Designing a minibinder against SepF

The target is the cell division protein SepF from Synechococcus, possibly a single domain of it: MIFCFLPPELLILHCSKHADAFIAGAAIREQKSVLINTQAMEPKAAQRLLDFVAGAVHALSGNALRISADCFLFTPYQVLVDLMPSDELDFVHT

The starting binder has 65 residues: METIKEIYEKRSEELLKKRAEKEPEVAKKAAESLKYFAERADEGDEDALEFLEFLYEFLKDVLAQ

In silico complex, binder last:
């Protein structure tokens, strides 16, 4: 109803290039969650993009989680995250 | 000549020092992220330089609050 006037609380990005990182960064600055799929990216480029997004989200005390091999969730501090003791949070280099 | 790492360590020093008084873990992670991209940029990675420039401005805005 007023859907068009509410900012999205979750941004889903199928990233394909370096510049897509800046879209994720802007969303994180707005305190949105971001779900990133890196399947279309070259592995080293994907890692740099993920490290960048993680750095941005950590500056806001947020969370970075690996959902699957190519899928990653970044959440602001207000999102309480329950994660089973699987150490998937080790994907980020900081 | 100064390296990119040395330049950004100088630029961020006061900001990170001030933030460390309130949130030392946030300041530490921010410093680690800046260092990582600055080192990659010193190796000639132009994408890392773009990430560094964006991240520094992001941190400057966010951590100054």
């Amino acid at each position: 109803m007023i859907f068009c006037f509410l900012p999205p609380e979750l941004l889903i990005l199928h990233c394909s290039k370096h510049a897509d990182a800046f879209i994720a960064g802007a969303a994180i600055r707005e305190q949105k969650s971001v779900l990133i799929n890196t399947q279309a990216m070259e592995p080293k480029a994907a890692q740099r993009l993920l490290d960048f997004v993680a750095g941005a989200v950590h500056a806001l005390s947020g969370n970075a989680l690996r959902i699957s091999a190519d899928c990653f969730l970044f959440t602001p501090y207000q999102v309480l995250v329950d994660l089973m003791p699987s150490d998937e949070l080790d994907f980020v280099h900081t | 000549m100064e390296t990119i790492k040395e330049i950004y360590e100088k630029r961020s020093e006061e900001l990170l020092k001030k933030r460390a008084e309130k949130e030392p873990e946030v300041a530490k992670k921010a410093a680690e992220s800046l260092k990582y991209f600055a080192e990659r940029a010193d190796e000639g990675d132009e994408d890392a330089l773009e990430f560094l420039e964006f991240l520094y401005e992001f941190l400057k805005d966010v951590l100054a609050q």

The site is mostly helical. The target offers aromatic F22 and F52 and a nonpolar stretch of G55, A56, A59 and L60, along with polar or charged H18, R29, R48, D51 and H58. Binder helices 2 and 3 cover this surface, with F51 lying against target F22, F52 and their neighbors.

All structures and binding outcomes here come from computation, and none is measured. Each round modifies the baseline, the best design so far.

Problem 1. What does V62M, near the end of binder helix 3, do?

Solution. Predicted binding is much weaker. Binder V62 rests against target L60, and with methionine the binder cannot be placed reliably. A short, branched side chain may fit here better than a long, flexible one.

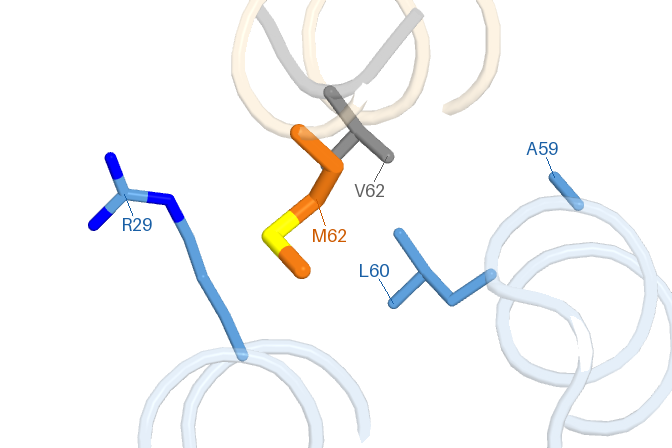
V62M near target R29, A59 and L60, with the old side chain gray, the new one orange and target residues blue. Dashes in these pictures mark polar contacts in a single prediction; the discussion ignores those that don't recur across predictions.

Problem 2. How does D47Q/E50N/D61E, all in helix 3, fare?

Solution. It ranks far lower. Originally, binder D47 and E50 meet target H18, E50 through a hydrogen bond, and D61 forms a salt bridge with target R29. The variant docks differently: Q47 grazes target H58 and A59, N50 has no lasting partner, and E61 pairs with target R48. The original acids may together help orient the helix.

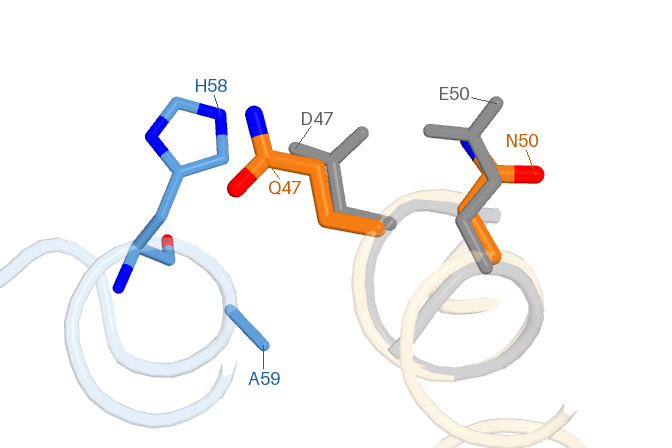
D47Q/E50N near target H58 and A59, with the old binder laid onto the new pose.

Problem 3. K29M/D45N removes charges from helix 2 and the following loop. What happens?

Solution. The predicted effect is strongly negative. In the baseline, binder K29 leans on target H58 and D45 pairs with target R48, whereas the variant has no dependable placement. Losing that charge pair is a plausible cause, though D45N is not tested alone.

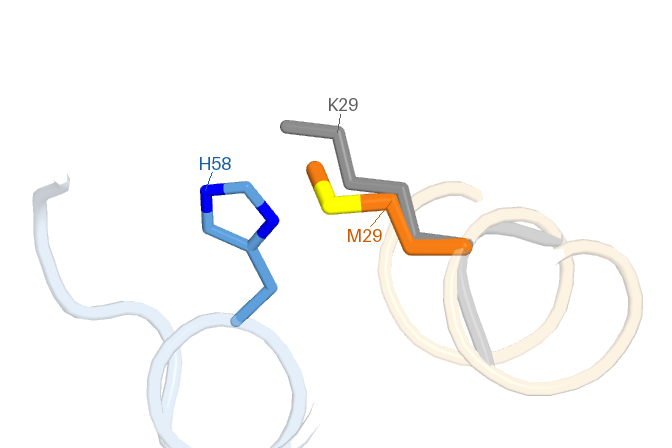
K29M beside target H58, with the variant laid onto the earlier pose.

Problem 4. S33F/Y36N adds one ring to helix 2 and removes another. How does it rank?

Solution. It ranks higher and becomes the baseline. Binder S33 only brushes target G55 and T94, but F33 lies against target D51, A54, G55 and H58. Glycine has no side chain, which probably leaves room for the ring. N36 gives up the tyrosine's contacts, including a hydrogen bond to target D51. Elsewhere, binder R40 and D47 gain salt bridges to target D51 and R48 respectively, while V26 leaves target A59. Neither substitution can take sole credit.

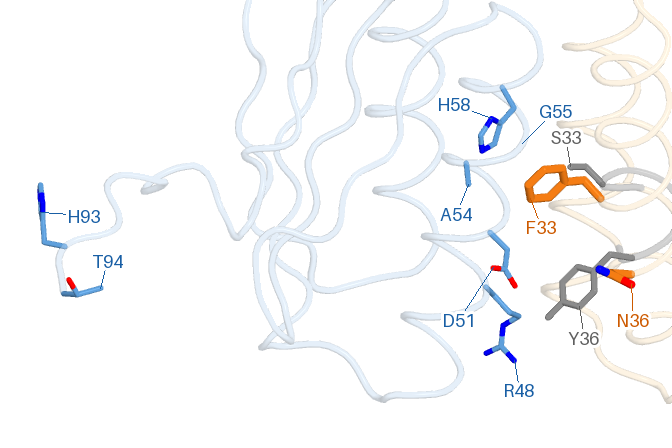
S33F/Y36N with target residues including D51, A54, G55 and H58.

Problem 5. What comes of enlarging a ring in helix 1 with Y8W?

Solution. Predicted binding is about the same, so Y8 stays. Neither ring keeps contact with the target, which may explain the indifference, although binder F37 does pick up target R48.

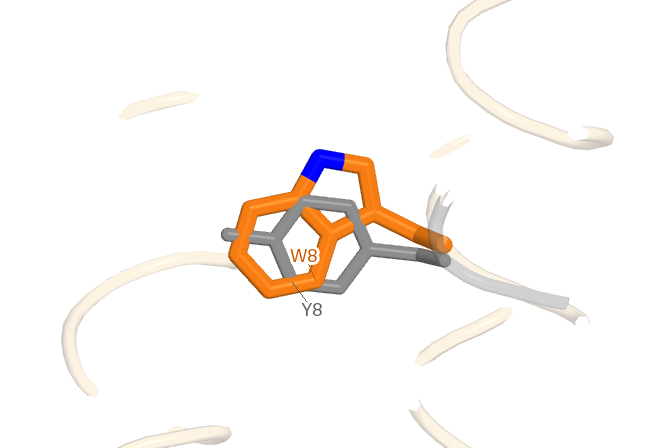
Y8W, with no target residue close enough to draw.

Problem 6. How does helix 3 respond to E50T/V62Q?

Solution. The pair is predicted to impair binding severely. Binder E50 hydrogen-bonds to target H18 and touches F22, while V62 meets target L60. With both replaced, no convincing complex emerges. Threonine may fall short of the histidine, and polar glutamine may suit the leucine poorly.

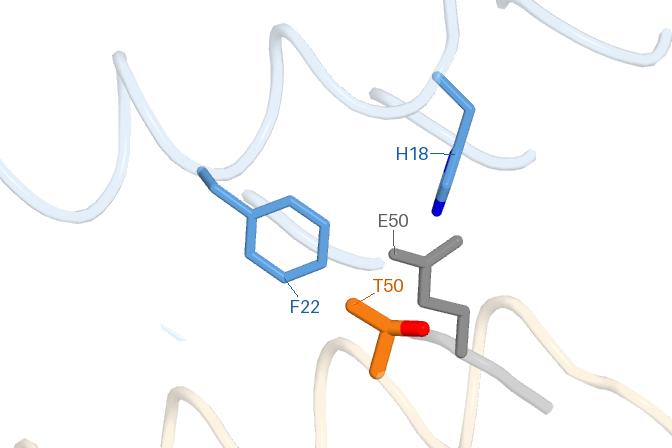
E50T beside target H18 and F22.

Problem 7. What if V62K puts a positive charge near the end of helix 3?

Solution. The design ranks far lower. Valine's contact with target L60 gives way to an uncertain placement of the whole binder. Lysine, like methionine and glutamine, is long and flexible, suggesting that shape matters here as well as polarity.

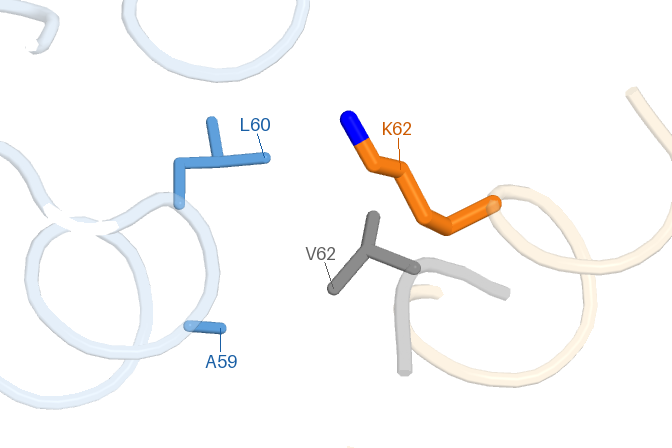
V62K near target A59 and L60.

Problem 8. One position along, what does L63F do?

Solution. Predicted binding is stronger, and F63 joins the baseline. Leucine scarcely reaches target A59, whereas phenylalanine settles against it, and binder V62 now also meets target R29. The broader ring probably covers the alanine's small nonpolar surface more fully.

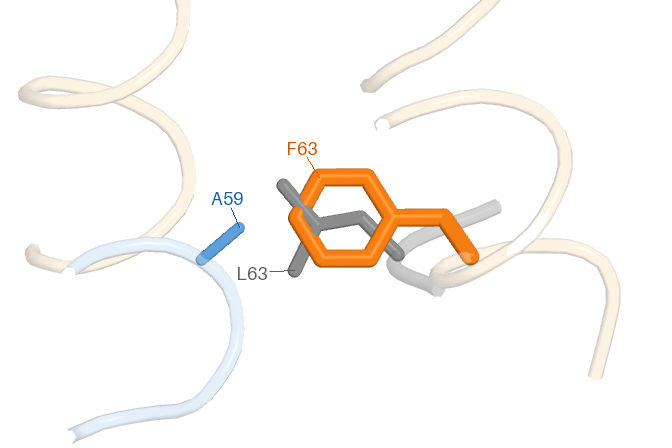
L63F beside target A59.

Problem 9. How does K29M/A48G/F58W, spanning helices 2 and 3, compare?

Solution. Its predicted effect is strongly negative. The contacts explain little: binder M29 keeps target H58, G48 still skims target R48, and W58 keeps target R29, A56 and L60, though binder L55 loses target G55. Glycine might destabilize the helix, or bulky tryptophan might lift it slightly.

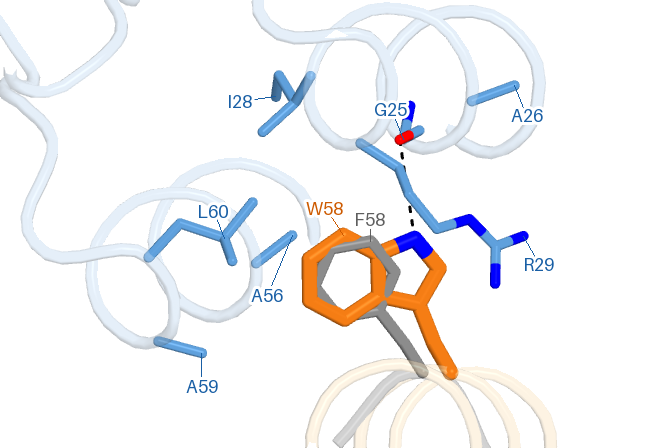
F58W among target residues including R29, A56 and L60.

Problem 10. What follows from F37N/R40H in helix 2?

Solution. Predicted binding is far weaker. In the baseline, binder F37 covers target D51 and F52, and R40 pairs with that same D51. The variant finds no reliable position. Trading a ring for a small amide beside target F52 is a plausible cause, but this round cannot separate the substitutions.

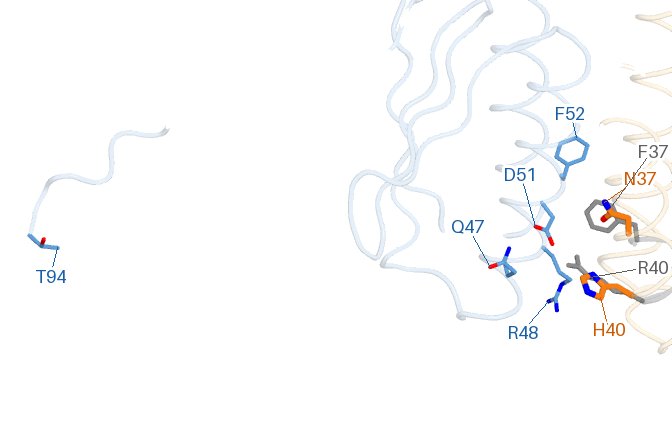
F37N/R40H with target residues including R48, D51 and F52.

Problem 11. K29I/A30L/L55N makes helix 2 more hydrophobic and helix 3 more polar. What is the result?

Solution. It ranks much lower, and the binder relocates. Binder residue 29 leaves target H58 for faint contact with L6, L65 and L73, residue 55 moves from target F52 and G55 to I12, and residue 30 remains without a steady partner. Asparagine may be too polar for the nonpolar patch that L55 occupies.

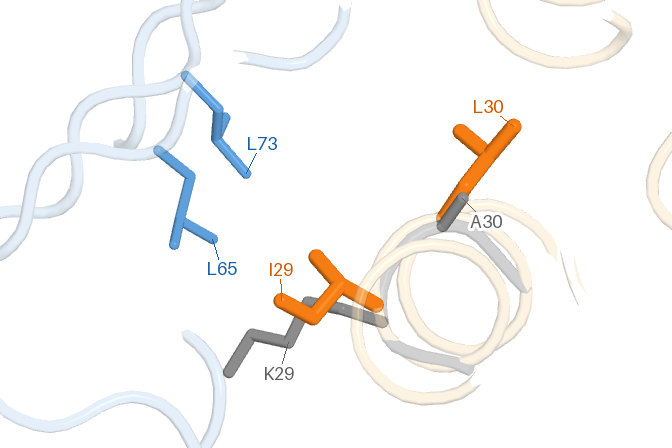
K29I/A30L near target L65 and L73, with the old binder laid onto the new pose.

Problem 12. E13A/E23D/F54H alters helix 1, a loop and helix 3. How does it fare?

Solution. It is predicted to improve binding, and all three substitutions carry forward. Binder residues 13 and 23 have no steady target contact before or after, and H54 meets target F22 and F52 just as phenylalanine does. Histidine keeps a flat ring while adding polarity, but the contacts do not explain the gain.

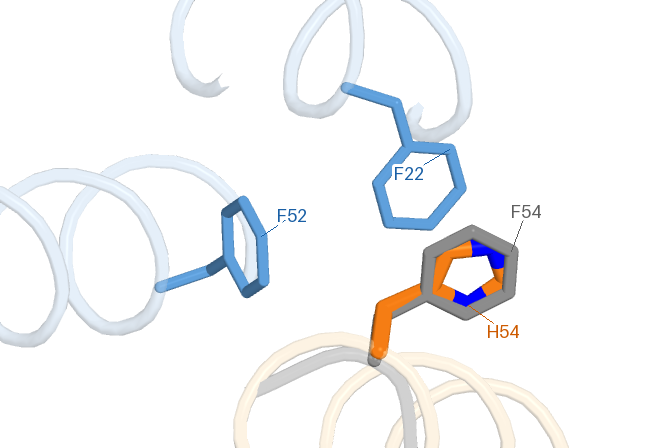
F54H beside target F22 and F52.

Problem 13. What happens when A30D/L59W adds an acid to helix 2 and a large ring to helix 3?

Solution. Predicted binding is much weaker. Both positions stay at the fringe, with D30 grazing target H58 and A59 and W59 grazing A59. Binder V26 and F63, however, lose target A59, while binder R19 moves against it and hydrogen-bonds to its backbone. That bond apparently fails to repay the lost nonpolar cover.

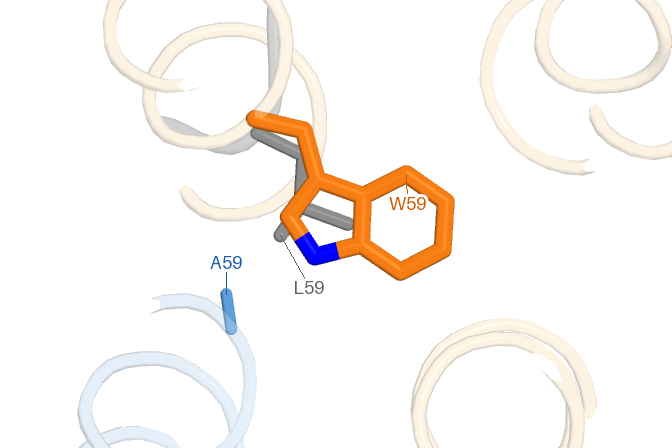
L59W near target A59.

Problem 14. Where does K29N/E50W, in helices 2 and 3, rank?

Solution. It ranks far lower. Binder N29 lets go of target H58, and W50 still touches target H18 and F22 but lacks glutamate's hydrogen bond. Binder F51, H54 and F58 also lose target F22, F52 and L60 respectively, as though the large ring were prying helix 3 away.

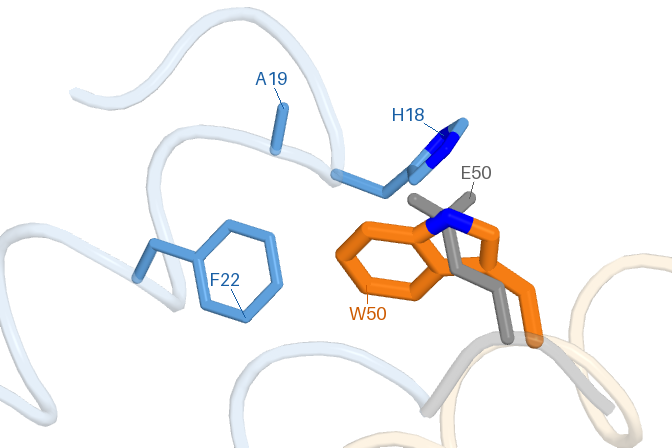
E50W with target H18, A19 and F22.

Problem 15. R19F/R40K/H54F changes one residue in each helix. What is the effect?

Solution. The predicted effect is sharply negative. In the baseline, binder R19 skims target A59 and S61, R40 pairs with target D51, and H54 meets target F22 and F52. The variant's placement is uncertain. Earlier baselines accommodate F54, so that reversal alone seems an unlikely explanation, and the cause remains unresolved.

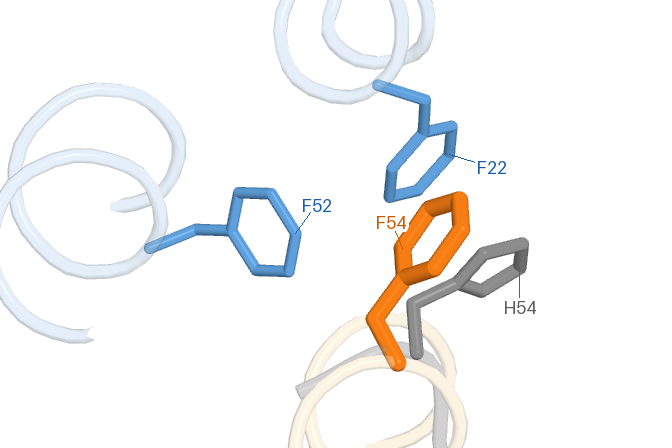
H54F near target F22 and F52, with the variant laid onto the earlier pose.

Problem 16. What does reversing a helix 2 charge with R40D do?

Solution. The ranking hardly moves, and the baseline keeps R40. Aspartate loses the salt bridge to target D51 and finds no steady replacement. The bridge therefore seems to contribute little, as is common when water competes for charged groups.

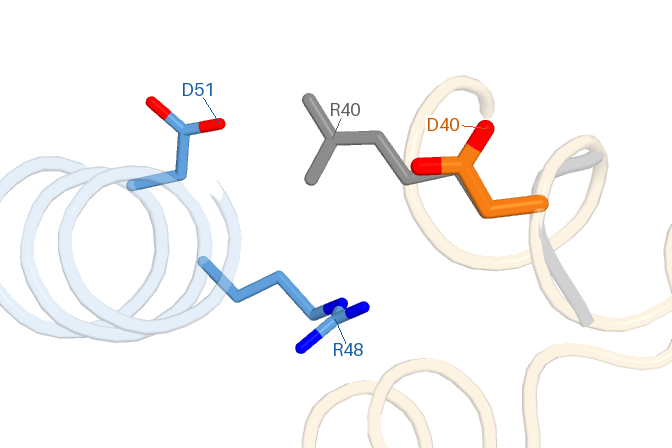
R40D near target R48 and D51.

Problem 17. How does K29I in helix 2 fare on its own?

Solution. The predicted effect is neutral, so K29 stays. Isoleucine rests against target H58 as lysine does, suggesting that a hydrocarbon surface suffices. This also points toward A30L, L55N or the combination as the trouble in round 11.

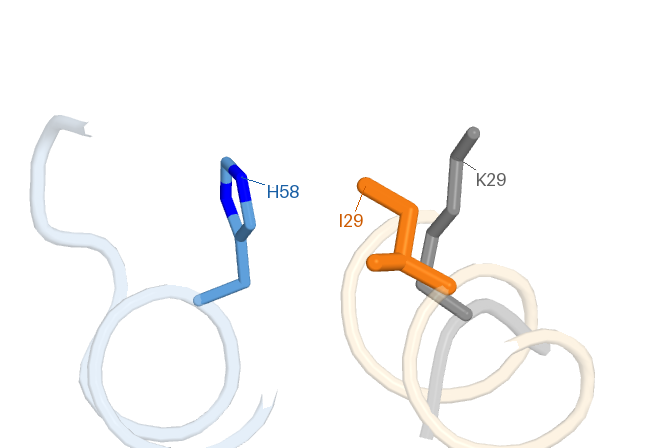
K29I beside target H58.

The best design comes from round 12 and carries E13A/E23D/S33F/Y36N/F54H/L63F. It ranks far higher than the start, and its interface is confidently predicted: METIKEIYEKRSAELLKKRAEKDPEVAKKAAEFLKNFAERADEGDEDALEFLEHLYEFLKDVFAQ

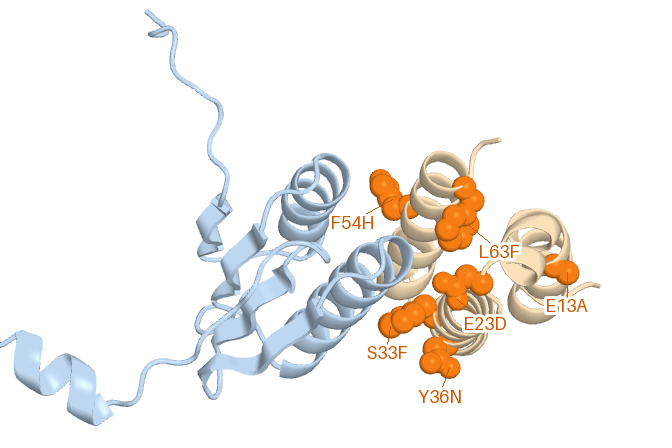
The final complex, with the target pale blue, the binder pale orange and side chains that differ from the start as orange spheres.

For this target, the predictions favor a largely aromatic and nonpolar binding face. Binder F37, F51, H54 and L55 gather around target F52, F33 covers target G55, and F58, V62 and F63 cover the stretch from target A56 to L60. Single substitutions give the clearest support to phenylalanine at 63 and compact valine at 62. F33 and H54 arrive with other changes, and the role of F51 is inferred from contacts alone.

Around that face, the favored designs keep acids: binder D45 and D47 for target R48, E50 for target H18, and D61 for target R29. The positive charges at binder positions 29 and 40 each appear dispensable. The predictions argue against long, flexible side chains at 62. More tentatively, because these changes come in groups, they also discourage small polar residues at 37 and 55, tryptophan at 50, 58 or 59, and removal of the interface acids.